Substitutions in a nanobody against a Caenorhabditis C-type lectin domain

The target is a C-type lectin domain-containing protein from Caenorhabditis.

Target sequence: MNSLFFISLLFSIFYAKTATATCSTNFTPFQGLNYALIPTNADWDTSLVACQDCGADMMGMPYGDNKTFVEQTLGVNTVAWDTAWVNIKSDGWCSFYTFKSNKQFFGTNCESTAAYVLCVKN

Starting nanobody, numbered sequentially along the chain: EVQLVESGGGLVQPGRSLTLSCAASGFTFSGALMGWYRQAPGKQRELVAAIAGSNPFYIDSVRGRFTISRDNAKNSIYLQMNSLRPEDTALYYCARVEYIREENKLKLYWGQGTQVTVSS

Structure prediction before any mutation:
Amino acid sequence: MNSLFFISLLFSIFYAKTATATCSTNFTPFQGLNYALIPTNADWDTSLVACQDCGADMMGMPYGDNKTFVEQTLGVNTVAWDTAWVNIKSDGWCSFYTFKSNKQFFGTNCESTAAYVLCVKN
Amino acid sequence: EVQLVESGGGLVQPGRSLTLSCAASGFTFSGALMGWYRQAPGKQRELVAAIAGSNPFYIDSVRGRFTISRDNAKNSIYLQMNSLRPEDTALYYCARVEYIREENKLKLYWGQGTQVTVSS
Repeated sequence: MNSLFFISLLFSIFYAKTATATCSTNFTPFQGLNYALIPTNADWDTSLVACQDCGADMMGMPYGDNKTFVEQTLGVNTVAWDTAWVNIKSDGWCSFYTFKSNKQFFGTNCESTAAYVLCVKN
Repeated sequence: EVQLVESGGGLVQPGRSLTLSCAASGFTFSGALMGWYRQAPGKQRELVAAIAGSNPFYIDSVRGRFTISRDNAKNSIYLQMNSLRPEDTALYYCARVEYIREENKLKLYWGQGTQVTVSS
């Protein structure tokens, strides 16, 4: 009984430590959540894994204050038309955010390559 | 019901120009996200250009050669294709792209397509 409980606790500590050790990306706090722009240069599915390796989810399409934060803070070093995957996927069609273009875009092939992914975690 | 009818395709020589047209009906056209997609033989359908309101977006391979535009009075979008190359050969589709925020899902409505062939 006690040894099984001890093993379960070690698994929890090990998983948390391993997840932290595999993520070198800094997250930036905004309005109670933590965000990152990760340079994956990959398709949507691979980019989702990059967020998950950091204990995060892929962020939805930014709008309002979140768009300003994404554009001006997370994207400070991006160039015009740089793309970042967002959490919109339906039937092989995916969406990305485009930086320094004053555009939000919907509907590209999920197997395409974007320069980045937007991630969010608690 | 959404209807999209493309026209203006054809056979042209490299370096020439074509204008594609898409007449839309069955939805509120003003403000709708619209796009042009293409599918070459043996390839997946890909975005070419999109327009949200009056703001265009282009993929890298066509930026500077293609121009998307919208005429809300005619419920139409257009694709002006200049400096055509053999790799632009494809079936070109007009699309309405709808983001359903409540479901976090995309829904795409397609026309029948118009063939563009760029060959010597």

All structures and binding changes described here are a model's predictions rather than measurements.

The first variant combines L33F and K105L, and the model predicts greatly impaired binding relative to the starting design, our initial reference. Binder Leu33, in CDR1, rests against target Phe106, while Lys105 in CDR3 only grazes target Ser90. The variant cannot be placed reliably on the target. A phenylalanine may crowd the site, but either substitution could be responsible.

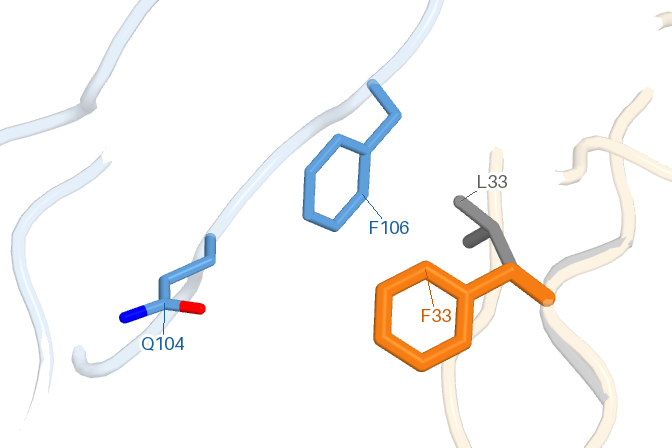
L33F overlaid on the reference pose near target Gln104 and Phe106, with the old side chain gray, the new one orange and target residues blue. Each close-up shows one of several predicted models, with close polar atoms joined by dashes; the description keeps to bonds found in a majority of the models.

For predicted binding, F57D with Y99A is very harmful. In the reference, Phe57 of CDR2 lies against target Trp81, Phe96 and Thr98, and Tyr99 of CDR3 meets target Ile88. No dependable complex emerges without these rings, plausibly because neither a charged aspartate nor a small alanine replaces their nonpolar surface.

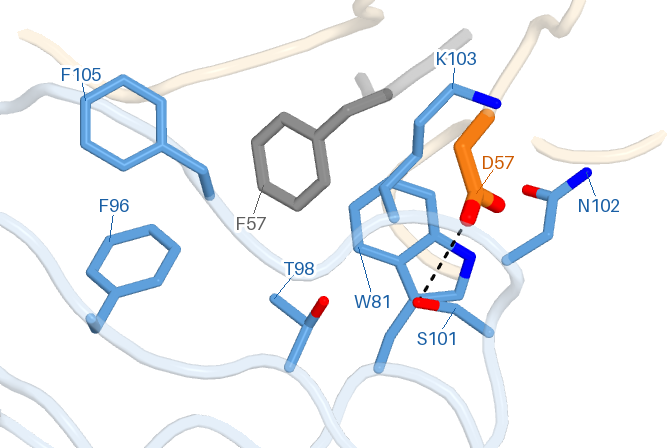
F57D with target Trp81, Phe96, Thr98 and Phe105.

The L106R variant probably binds much less strongly. Leu106 in CDR3 nestles among target Ile88, Trp93 and Cys94, and its backbone hydrogen-bonds to target Ser90. With arginine the model finds no convincing arrangement, suggesting that this largely hydrophobic site cannot accommodate a long, charged side chain.

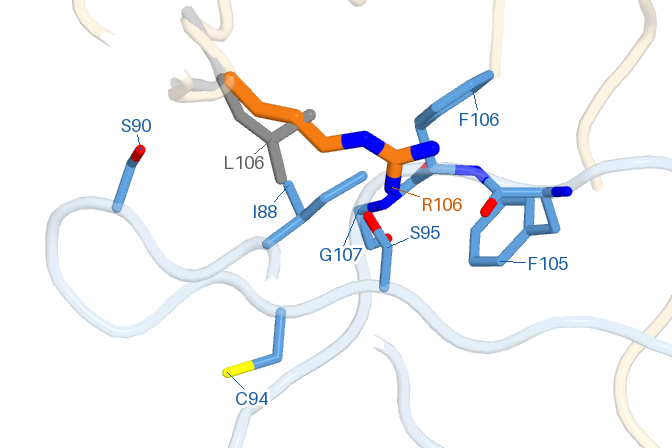
L106R overlaid on the reference pose, near target Ile88, Ser90, Cys94 and Phe106.

Against the target, the P56Y and N104L variant is predicted to perform worse than the reference. At CDR2 position 56, proline and tyrosine alike only brush target Trp81 and Lys103. In CDR3, Asn104 hydrogen-bonds to the backbone of target Asn87, whereas leucine merely skims target Lys89. The lost bond is a likely cost, although the pair does not isolate it.

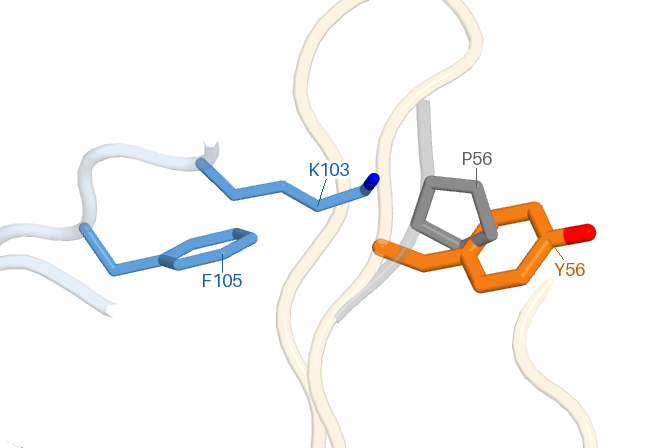
P56Y beside target Lys103 and Phe105.

For N55I, the model indicates impaired binding. Isoleucine keeps this CDR2 position's contact with target Lys103 and adds target Trp81, and binder Ala52 also reaches that lysine. Elsewhere, binder Leu106 loses target Cys94. These mixed changes do not clearly explain the decline.

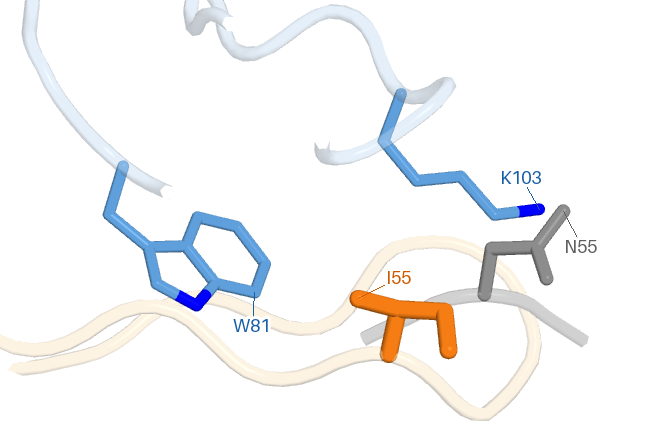
N55I beside target Trp81 and Lys103.

For modelled binding, A50Q with L108W is essentially inconsequential. Ala50 in CDR2 has no stable partner, but glutamine touches target Phe105 and Phe106 and hydrogen-bonds to the latter's backbone. In CDR3, Trp108 retains leucine's contact with target Trp93 and adds target Gly107. Binder Leu106, however, loses its bond to target Ser90 and its contact with Cys94, perhaps cancelling the gains. Neither substitution is kept.

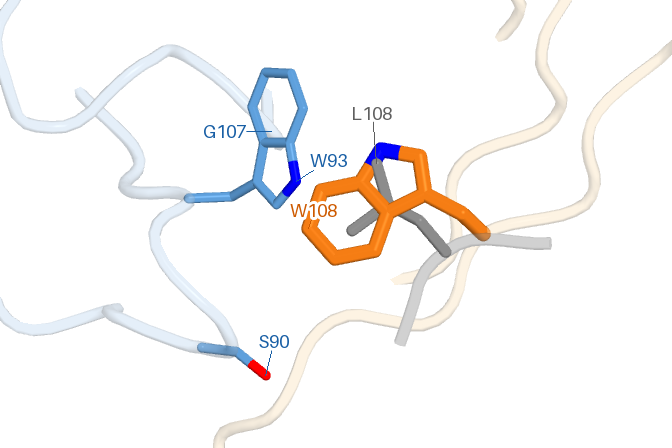
L108W with target Ser90, Trp93 and Gly107.

The N104R variant is expected to bind less strongly. Arginine gives up the hydrogen bond to target Asn87 and only grazes that residue and its neighbors Ile88 and Lys89, although binder Lys105 now leans on target Ser90. Both replacements of Asn104 lose the same bond, which suggests that a short amide suits this stretch of target backbone.

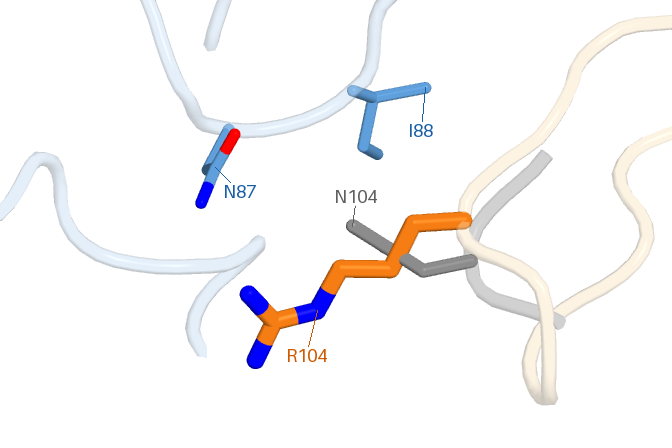
N104R near target Asn87 and Ile88.

The variant carrying N55T and F57Y performs far better than the reference in the prediction. Binder Tyr57 keeps the ring's contacts with target Trp81, Phe96 and Thr98 and adds Thr83 and Phe105. Binder Thr55 holds target Lys103 and gains Phe105, and binder Ala52 now touches both. CDR2 seems to fit this aromatic patch more fully, though the credit cannot be divided between the substitutions. This variant becomes the reference.

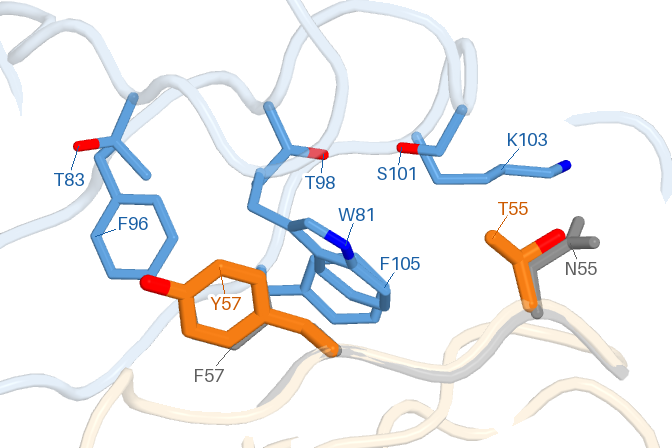
F57Y and N55T, with the earlier binder overlaid on the new pose, near target Trp81, Thr83, Phe96, Thr98, Lys103 and Phe105.

Model output for A52N with L106Y shows severely impaired binding. In the reference, binder Ala52 sits against target Lys103 and Phe105, and binder Leu106 against target Ile88, Trp93, Cys94 and Phe106. The variant has no trustworthy placement. Both substitutions add bulk where the partners already touch, so crowding at either site is plausible.

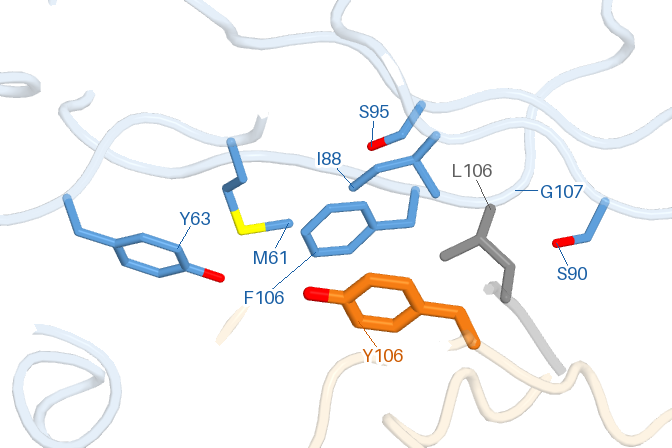
L106Y overlaid on the reference pose, near target Tyr63, Ile88, Ser90 and Phe106.

For computed binding, I51E with Y57T is very damaging. Binder Ile51 in CDR2 has only a glancing contact with target Phe105, and glutamate has no lasting one. Binder Thr57 keeps target Trp81 and gains Phe106, but loses Thr83, Phe96, Thr98 and Phe105. Nearby contacts rearrange, with binder Ala52 and Thr55 both leaving target Lys103. As with F57D, losing the ring is the likely problem, though again it is not tested alone.

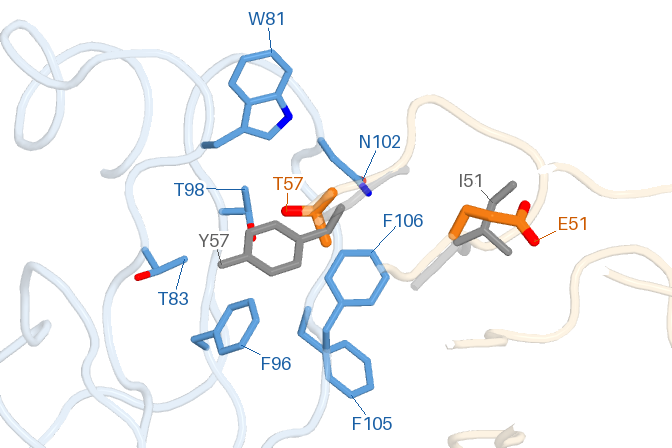
Y57T and I51E with target Trp81, Thr83, Phe96, Thr98, Phe105 and Phe106.

The K107N variant probably binds less strongly, according to the model. Neither lysine nor asparagine at this CDR3 position makes a persistent target contact. Elsewhere, binder Gln44 gains a hydrogen bond to target Glu111, and binder Ala52 loses target Lys103. An indirect effect on loop shape or charge is possible, but the contacts leave the cause open.

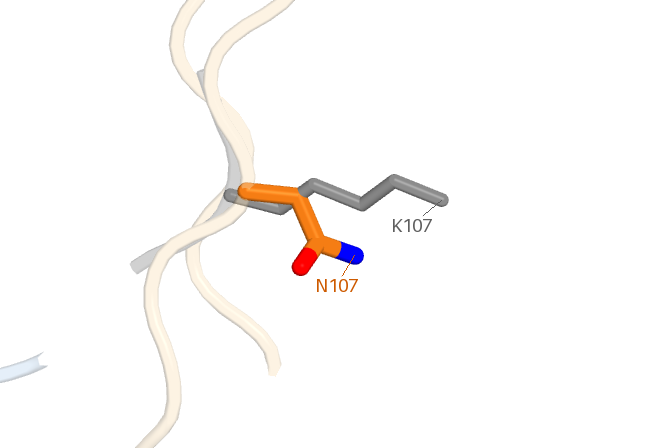
K107N, with no target residue near enough to draw.

Against the target, V97W with R101K is predicted to fare worse than the reference. Both sites are in CDR3. Binder Trp97 keeps valine's contact with target Phe106 and hydrogen-bonds to the backbone of target Phe105, while binder Lys101 reaches target Tyr63, which arginine does not steadily touch in the reference. However, binder Ala52 shifts from target Lys103 and Phe105 to Gln104 and Phe106, and binder Thr55 loses target Lys103. The large indole may displace CDR2.

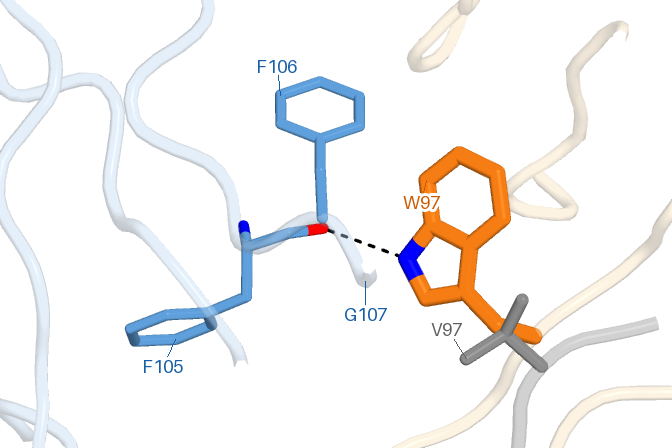
V97W beside target Phe105, Phe106 and Gly107.

For V97T with L108V, the model reports greatly impaired binding. Binder position 97 loses target Phe106, position 108 loses target Trp93, and binder Ala52 parts from target Phe105. Threonine is more polar than valine, and valine is shorter than leucine, so each may cover its aromatic partner less well.

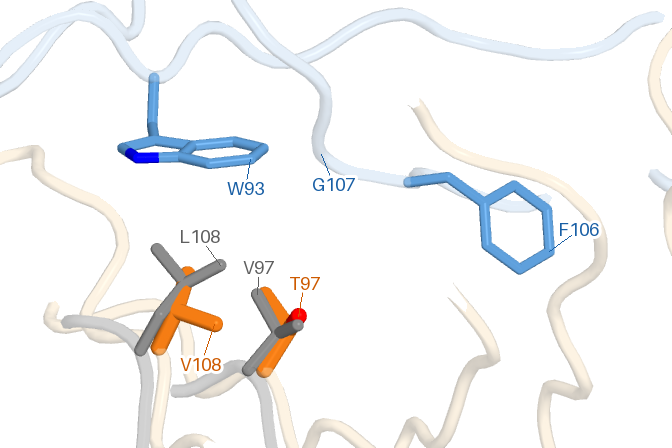
V97T and L108V with target Trp93, Phe106 and Gly107.

For predicted binding, L33Q is highly beneficial. Like leucine, this CDR1 glutamine lies against target Phe105 and Phe106, but it also hydrogen-bonds to the backbone of Phe106. Binder Leu106 gains side-by-side contact with target Ser90, while framework Arg45 loses target Trp93. Glutamine appears to preserve the packing while its amide satisfies a polar group on the target strand. L33Q joins N55T and F57Y in the reference.

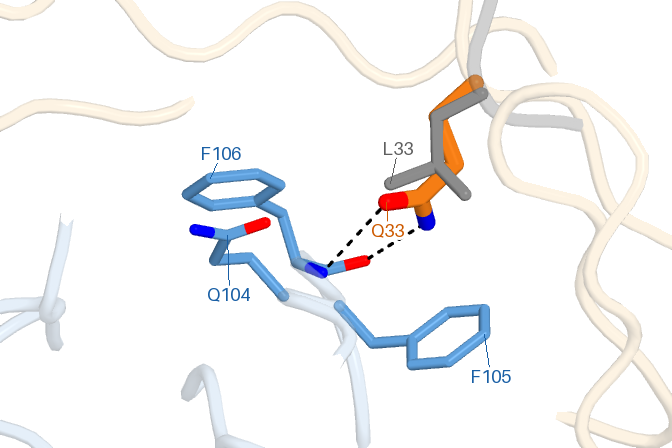
L33Q beside target Gln104, Phe105 and Phe106.

The T55I variant is expected to bind about as strongly as the reference, and is not carried forward. Both of these branched side chains touch target Lys103 and Phe105, so threonine's hydroxyl seems dispensable here. Isoleucine was unfavorable in the starting design, which suggests that its effect depends on the surrounding residues.

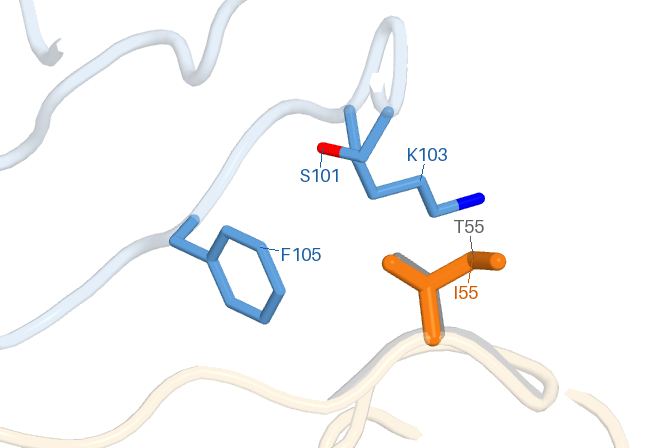
T55I near target Ser101, Lys103 and Phe105.

The T55S and K107N variant performs worse than the reference in the model. Binder Ser55, lacking threonine's methyl group, keeps target Lys103 but loses Phe105, and binder position 107 still has no stable partner. Since K107N was unfavorable by itself, the decline cannot be assigned to serine.

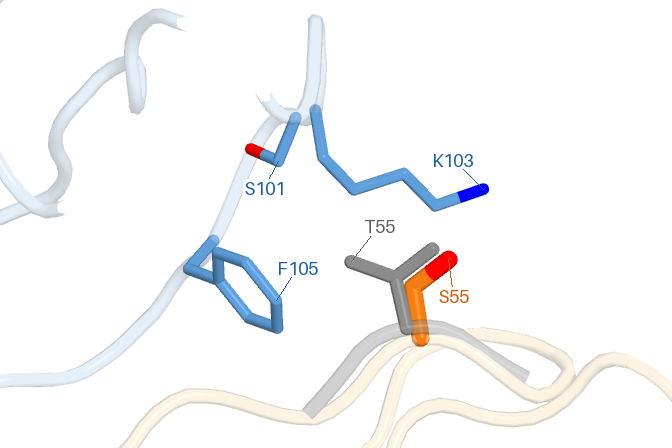
T55S near target Ser101, Lys103 and Phe105.

Model output for R101L with L108Q points to sharply impaired binding. Binder position 101 makes no lasting contact before or after. Binder Gln108 still touches target Trp93 and even hydrogen-bonds to it, but binder Thr55 loses target Phe105, and binder Tyr57 loses target Thr83 and Thr98. The new bond apparently cannot make up for a looser CDR2, and either substitution could cause that shift.

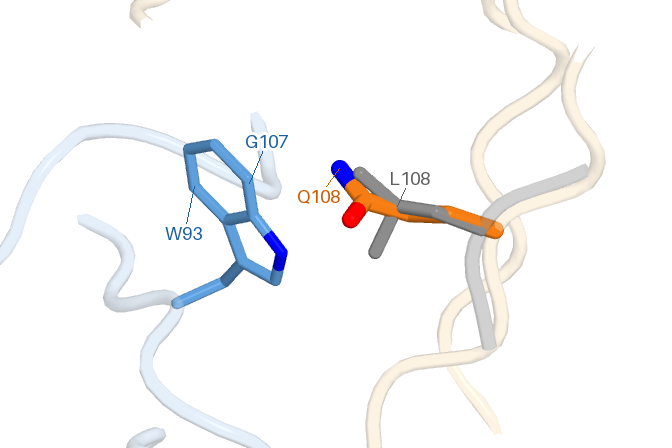
L108Q beside target Trp93 and Gly107.

For computed binding, L108F makes little difference and is not kept. Phenylalanine maintains the contact with target Trp93 and adds Gly107, while binder Thr55 loses target Phe105. Together with the variant containing L108W, this suggests that the site tolerates larger hydrophobic residues without clearly rewarding them.

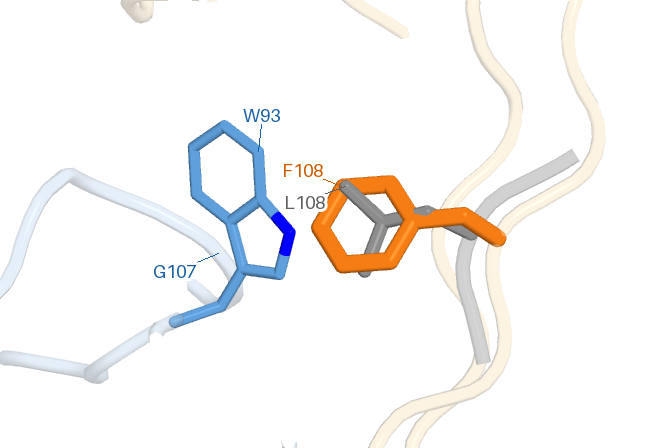
L108F beside target Trp93 and Gly107.

The best design overall carries L33Q, N55T and F57Y. Its interface is modelled with confidence, and it is predicted to bind far better than the starting nanobody.

Final sequence: EVQLVESGGGLVQPGRSLTLSCAASGFTFSGAQMGWYRQAPGKQRELVAAIAGSTPYYIDSVRGRFTISRDNAKNSIYLQMNSLRPEDTALYYCARVEYIREENKLKLYWGQGTQVTVSS

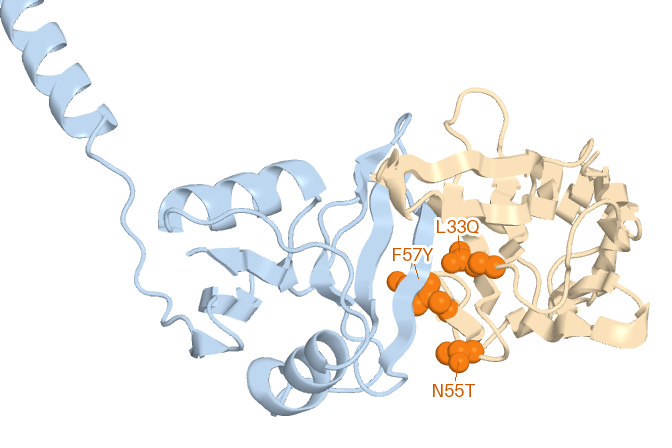
The final complex, with the target pale blue, the binder pale orange and the side chains changed by L33Q, N55T and F57Y as orange spheres.

The predictions favor a binder that covers this target's aromatic residues and hydrogen-bonds to the nearby backbone. In CDR1, that means glutamine at 33, which does both at target Phe106. In CDR2, it means tyrosine at 57 against target Trp81, Phe96 and Phe105, supported by a small Ala52 and a branched threonine or isoleucine at 55. In CDR3, the preferred residues are nonpolar Val97 at target Phe106, Tyr99 and Leu106 around target Ile88, the short amide of Asn104 at target Asn87, and leucine or a larger hydrophobic residue at 108. That last position shares target Trp93 with framework Tyr37 and Trp110, which were not varied.

The predictions disfavor arginine at binder position 104 or 106 and asparagine at 107. With less certainty, because the substitutions came in pairs, they also argue against removing the ring at 57, placing bulky aromatics at 33, 97 or 106, and making 108 shorter or polar. An added contact appears most useful when it leaves the fit of CDR2 and binder Leu106 intact.